Student: The target is a Rieske domain-containing protein from Burkholderiales: MQQNEKWEAACDAADFDGEEMMECRAGERDVLLVRLGDRIVACPAICPHLEERLAFGFADGNVLTCSKHLWQWDLDTGDPMGVAEKRLAVAPVRIENGKIFVDTGPLACGDH

The starting antibody Fv has these heavy (HC) and light (LC) chains, each numbered sequentially: VH: QVQLQESGPGLVKPSETLSLTCTVSGFSVKHRPLHWVRQAPGKGLEWLGVIAFKGITDYNTPFTSRLTISVDTSKNQFSLKLSSVTAADTAVYYCARFVSARFDHWGQGTLVTVSS VL: EIVLTQSPDFQSVTPKEKVTITCRASQSVGQFFHWYQQKPDQSPKLLIKHVSTLESGIPSRFSGSGSGTDFTLTINSLEAEDAATYYCQQRLGGSSTFGQGTKLEIK

Tutor: All the structures and binding outcomes here are computed predictions, not measurements.

Student: What does HC A101->L do?

Tutor: It is predicted to weaken binding greatly. The alanine's backbone hydrogen-bonds to that of target G57, and with leucine the complex has no reliable arrangement. Backbones this close probably leave little room for a larger side chain.

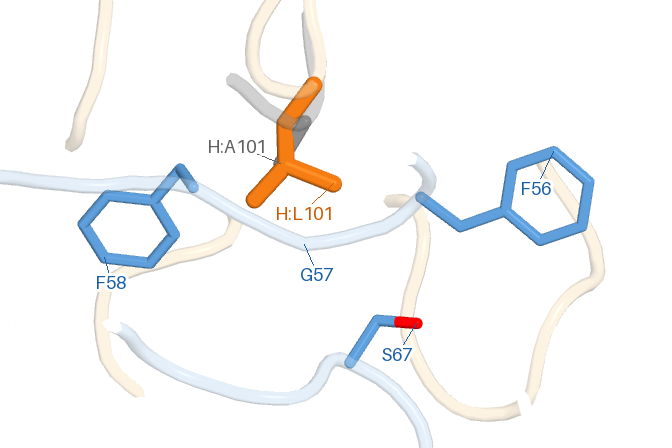
HC A101->L, with the old side chain gray, the new one orange, and target F56, G57, F58 and S67 blue. Throughout, dashed lines are the polar contacts of just the one model drawn; only those that persist from model to model count as bonds in the text.

Student: And HC A101->Y/LC R91->S?

Tutor: Predicted affinity decreases sharply, and the antibody cannot be placed with confidence. Tyrosine may crowd target G57, while serine may lose the arginine's packing against target F56. Their effects cannot be separated.

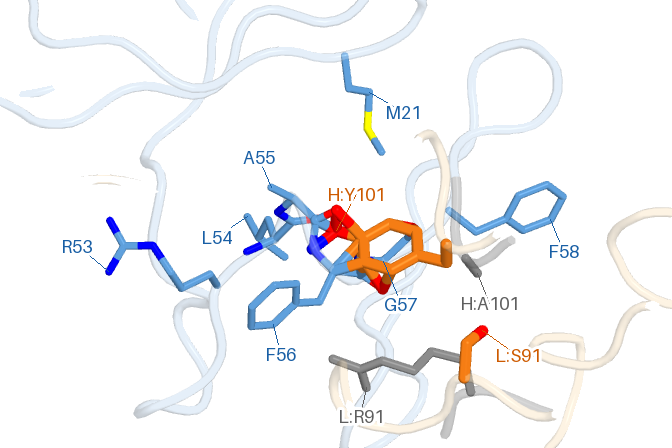
HC A101->Y/LC R91->S near target F56, G57 and F58.

Student: What about HC S28->K/HC F98->Y?

Tutor: This pair is predicted to strengthen binding, so it becomes the parent, the design that further substitutions build on. Where serine had no lasting contact, lysine forms salt bridges with target D12 and D15. Tyrosine keeps the ring against target F56 and adds a hydrogen bond to its backbone. Either could supply the gain.

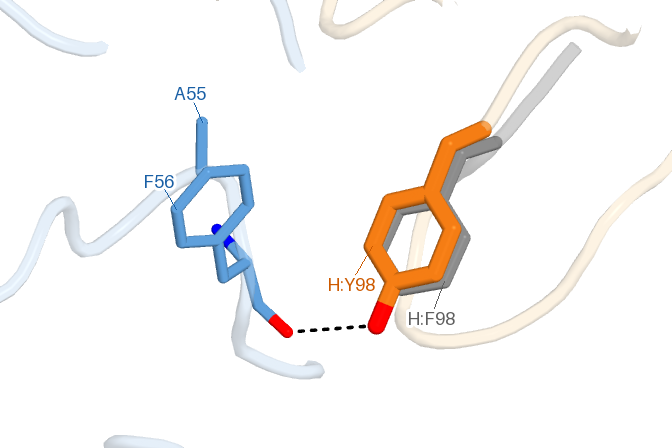
HC F98->Y beside target A55 and F56.

Student: How does HC R32->K/HC F53->Q/LC Q31->Y fare?

Tutor: Predicted affinity falls far below the parent's. In the parent, HC R32 pairs with target E19, HC F53 lies against target E23, C24, R25 and D30, and LC Q31 meets target F58. The variant gives no trustworthy structure to show which change matters.

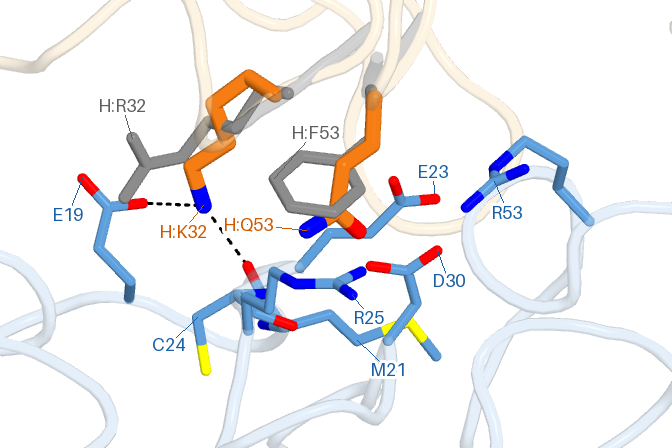
HC R32->K/HC F53->Q with target E19, E23, C24, R25 and D30.

Student: What happens with HC S100->N?

Tutor: Predicted affinity increases, and this is the new parent. Serine hydrogen-bonded to target E20, whereas asparagine rests on target F58 and bonds to the backbone of target A59. Its longer amide side chain may reach that strand more easily. Elsewhere, LC R91 gains a salt bridge with target E52, and HC Y98 loses its hydrogen bond.

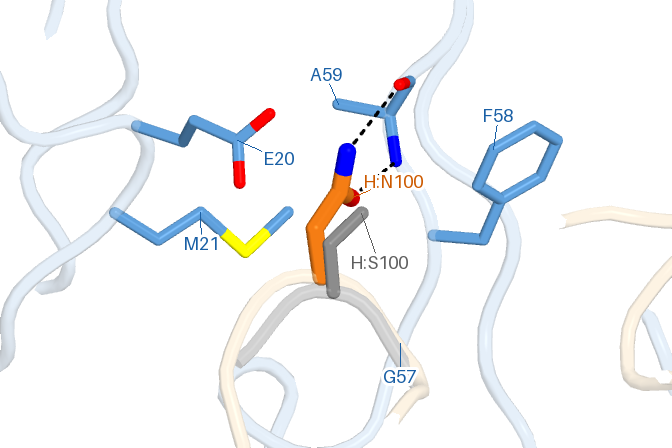
HC S100->N among target E20, F58 and A59.

Student: And HC A101->W?

Tutor: Binding is predicted to weaken severely. Alanine fits against target G57 and F58, but tryptophan yields no dependable complex. As with leucine and tyrosine, bulk is the likely problem.

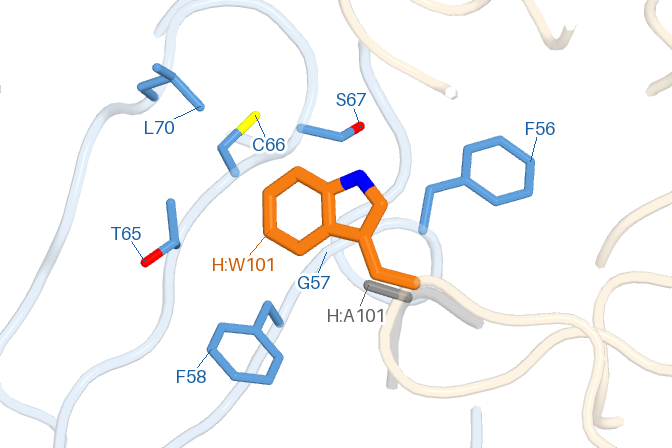
HC A101->W near target G57, F58 and S67.

Student: What does HC R32->Y do?

Tutor: It is predicted to strengthen binding and is carried forward. Tyrosine keeps the packing against target E19 and M22, but gives up arginine's salt bridge to E19 and hydrogen bond to the target D15 backbone. Meanwhile HC N100 gains a hydrogen bond to target E20. A ring may suit the nonpolar methionine, though the contacts do not fully explain the gain.

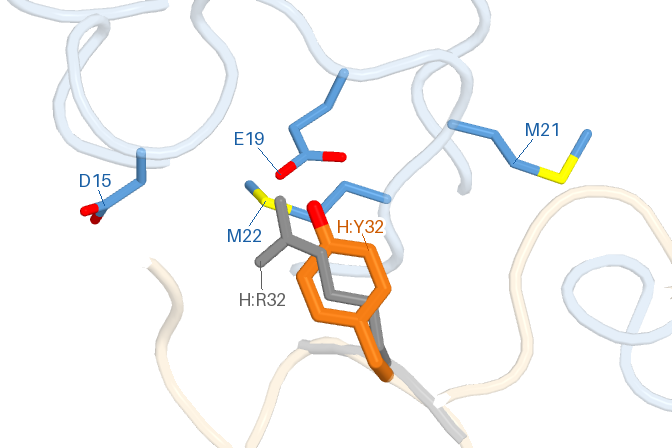
HC R32->Y beside target D15, E19 and M22.

Student: What about HC K28->D/HC H31->N/HC R97->H?

Tutor: There is a large decrease in predicted affinity. Aspartate replaces the salt bridges to target D12 and D15 with a negative charge near D15. Asparagine loses histidine's contact with target C24, and HC H97 only grazes target E19, where arginine formed a salt bridge. This acidic surface probably prefers positive partners, though no substitution is isolated.

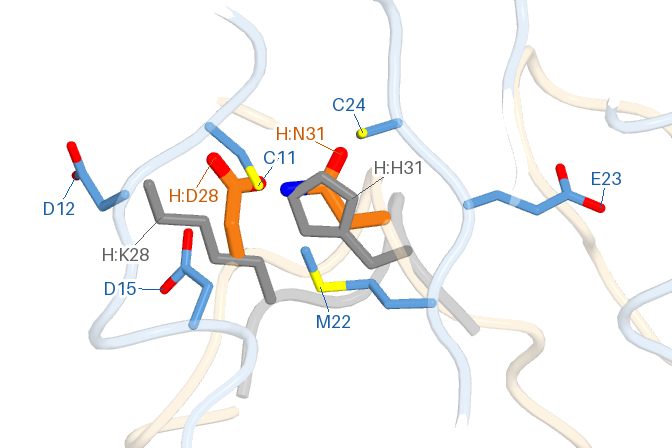
HC K28->D/HC H31->N with target D12, D15, M22 and C24.

Student: And HC R102->N/LC F32->V/LC R91->Y?

Tutor: Together they are predicted to weaken binding greatly. The salt bridges from HC R102 to target E20 and from LC R91 to target E52 both disappear. Valine only brushes target F58 and L70, part of a broad patch that phenylalanine covered. The cost cannot be assigned to any one loss.

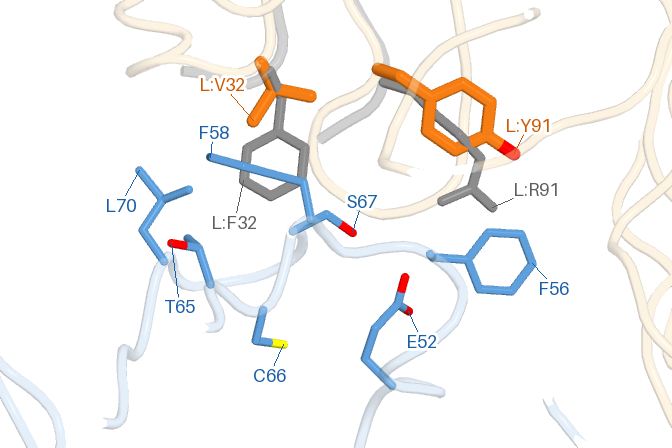
LC F32->V/LC R91->Y near target E52, F56, F58 and L70.

Student: How does HC F53->I compare?

Tutor: Predicted affinity decreases. Phenylalanine spreads across target E23, C24, R25 and D30, while isoleucine reaches only E23. Both are hydrophobic, so the flat ring's reach seems to be what counts.

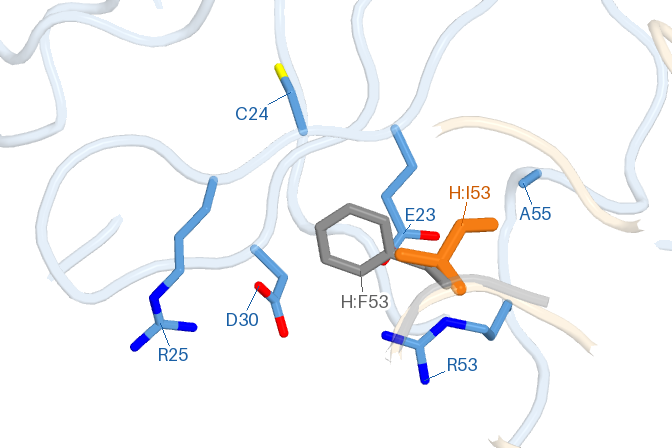
HC F53->I against target E23, C24, R25 and D30.

Student: What happens with HC Y98->F/LC F32->L/LC L92->N?

Tutor: This variant is predicted to weaken binding. HC F98 still meets target F56, but LC L32 keeps only target F58 and S67 from the old patch. Asparagine loses leucine's packing against target S67 and L70. Reduced nonpolar contact across these positions together may be responsible.

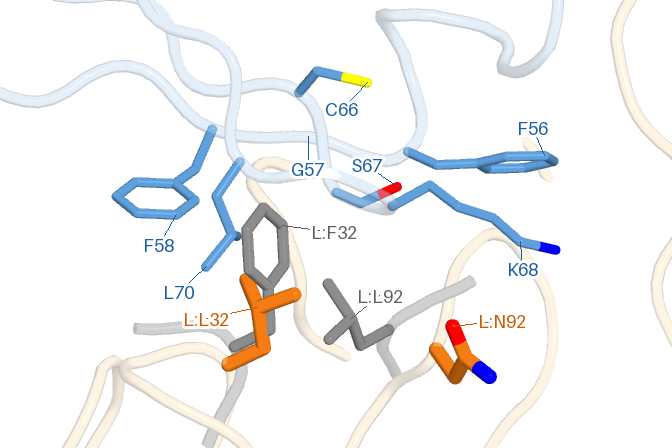
LC F32->L/LC L92->N beside target F58, S67, K68 and L70.

Student: And HC I56->E/LC R91->T/LC G94->R?

Tutor: Predicted affinity increases, making this the parent. Glutamate forms a salt bridge with target R53, which isoleucine scarcely reached. Threonine gives up the contacts with target E52 and F56, but LC R94 takes them over, despite lying near the positive target R53. The added charge pair plausibly helps, although the gain belongs to the set.

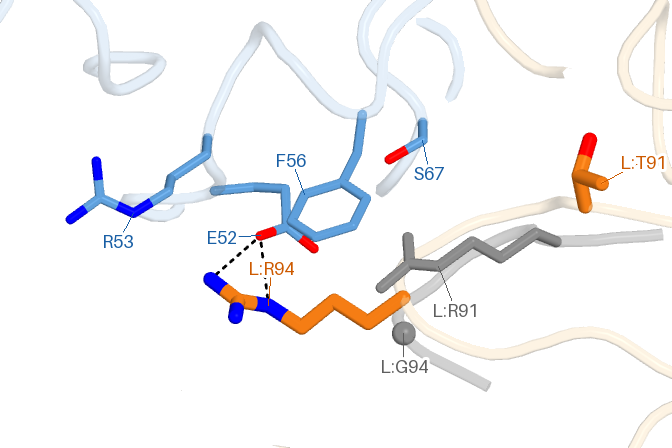
LC R91->T/LC G94->R with target E52, R53 and F56.

Student: What about HC K54->H/HC Y98->Q/HC N100->S?

Tutor: Predicted affinity is about the same, so the parent stays. Histidine trades a salt bridge with target D30 for a hydrogen bond, and removes a positive charge near target R25 and R53. Glutamine stays against target F56 without tyrosine's hydrogen bond. Serine keeps target F58 and A59 but loses E20 and M21. Relief from repulsion may offset the losses.

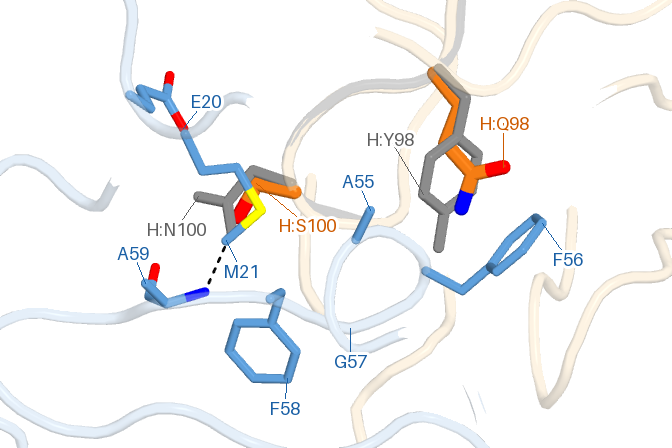
HC Y98->Q/HC N100->S among target E20, F56, F58 and A59.

Student: What does HC R97->K do?

Tutor: It leaves predicted binding essentially unchanged. Lysine preserves the salt bridge to target E19, suggesting that either positive side chain serves.

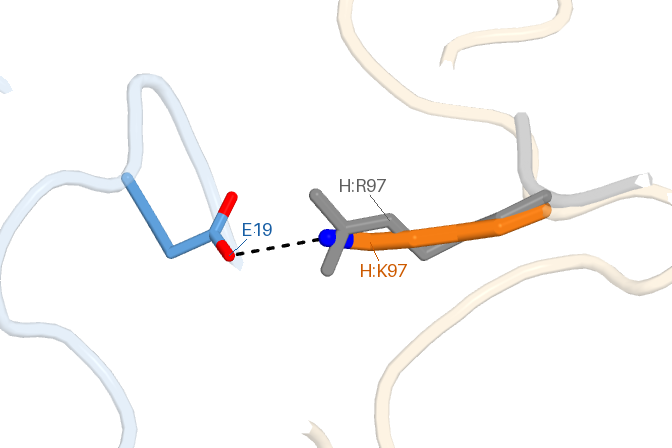
HC R97->K beside target E19.

Student: How does HC V50->M/LC F32->S fare?

Tutor: Predicted affinity holds roughly level. Methionine touches target F56 as valine did, while serine loses the ring's contacts with target G57, F58, T65, S67 and L70. The contacts do not explain why this is tolerated, but it cautions against blaming the earlier decreases on losing LC F32 alone.

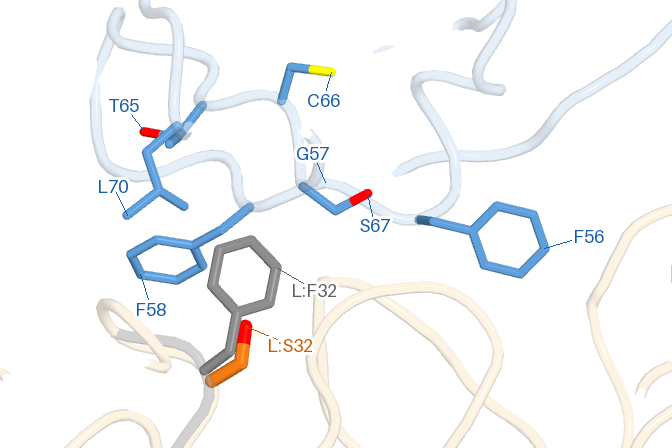
LC F32->S near target G57, F58, T65, S67 and L70.

Student: And HC K54->H/HC Y98->Q/LC V29->I?

Tutor: No appreciable change in binding is predicted. Histidine again hydrogen-bonds to target D30 in place of the salt bridge, and glutamine keeps the packing on target F56 without the hydrogen bond. Neither residue at LC 29 steadily engages the target.

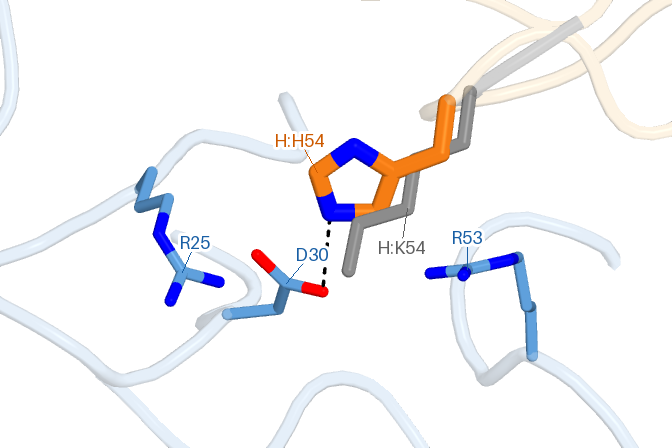
HC K54->H with target R25, D30 and R53.

Student: What about LC H50->D?

Tutor: Predicted affinity hardly moves. Both side chains lie against target F58, so that contact apparently does not require histidine.

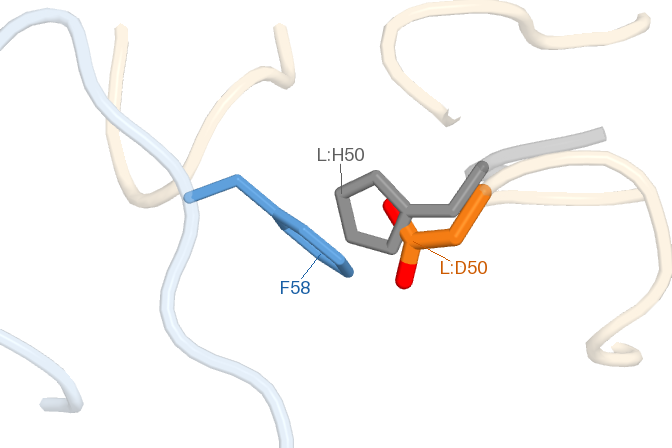
LC H50->D beside target F58.

Student: And HC A52->Q?

Tutor: Binding is predicted to stay much the same. Glutamine contacts target F56 as alanine does, so there seems to be room for it but no added benefit.

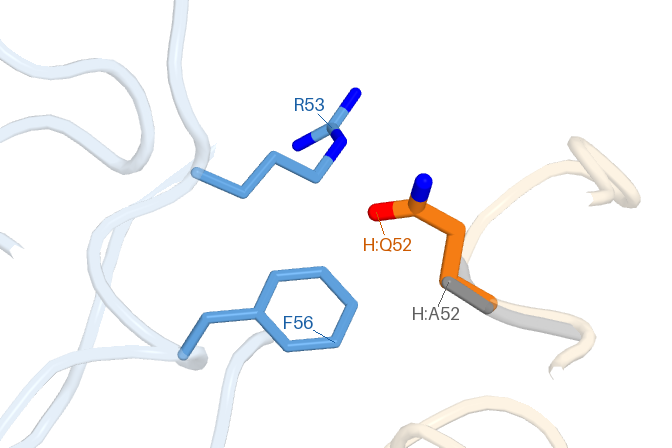
HC A52->Q near target R53 and F56.

Student: Which design comes out best overall?

Tutor: The current parent, whose predicted affinity is far above the start's. It carries HC S28->K/HC R32->Y/HC I56->E/HC F98->Y/HC S100->N/LC R91->T/LC G94->R.

Its sequence is: VH: QVQLQESGPGLVKPSETLSLTCTVSGFKVKHYPLHWVRQAPGKGLEWLGVIAFKGETDYNTPFTSRLTISVDTSKNQFSLKLSSVTAADTAVYYCARYVNARFDHWGQGTLVTVSS VL: EIVLTQSPDFQSVTPKEKVTITCRASQSVGQFFHWYQQKPDQSPKLLIKHVSTLESGIPSRFSGSGSGTDFTLTINSLEAEDAATYYCQQTLGRSSTFGQGTKLEIK

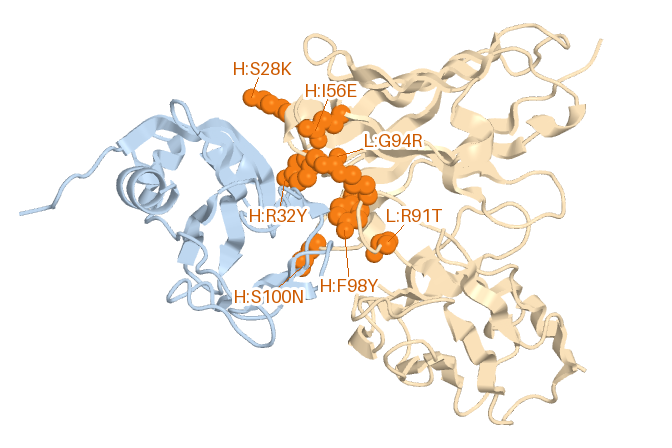
The whole final complex, with the target pale blue, the binder pale orange, and side chains that differ from the start as orange spheres.

Student: What does this target want from a binder?

Tutor: The predictions favor a close fit around target F56, G57 and F58, with a small alanine at HC 101 and asparagine at HC 100. They also favor rings at HC 32, against target M22, and HC 53, across target E23, C24 and D30. Single substitutions support each of these choices.

Around that core they favor complementary charges, mostly on the evidence of combined substitutions. Positive HC 28, HC 97, HC 102 and LC 94 face target D15, E19, E20 and E52 respectively, and negative HC 56 faces target R53. HC 52 and LC 50 tolerate the changes tried, as do HC 50, HC 54, HC 98 and LC 32 in certain combinations.

The predictions argue against bulk at HC 101, losing the ring at HC 53, and stripping or reversing several of the charges that face the target's acidic residues.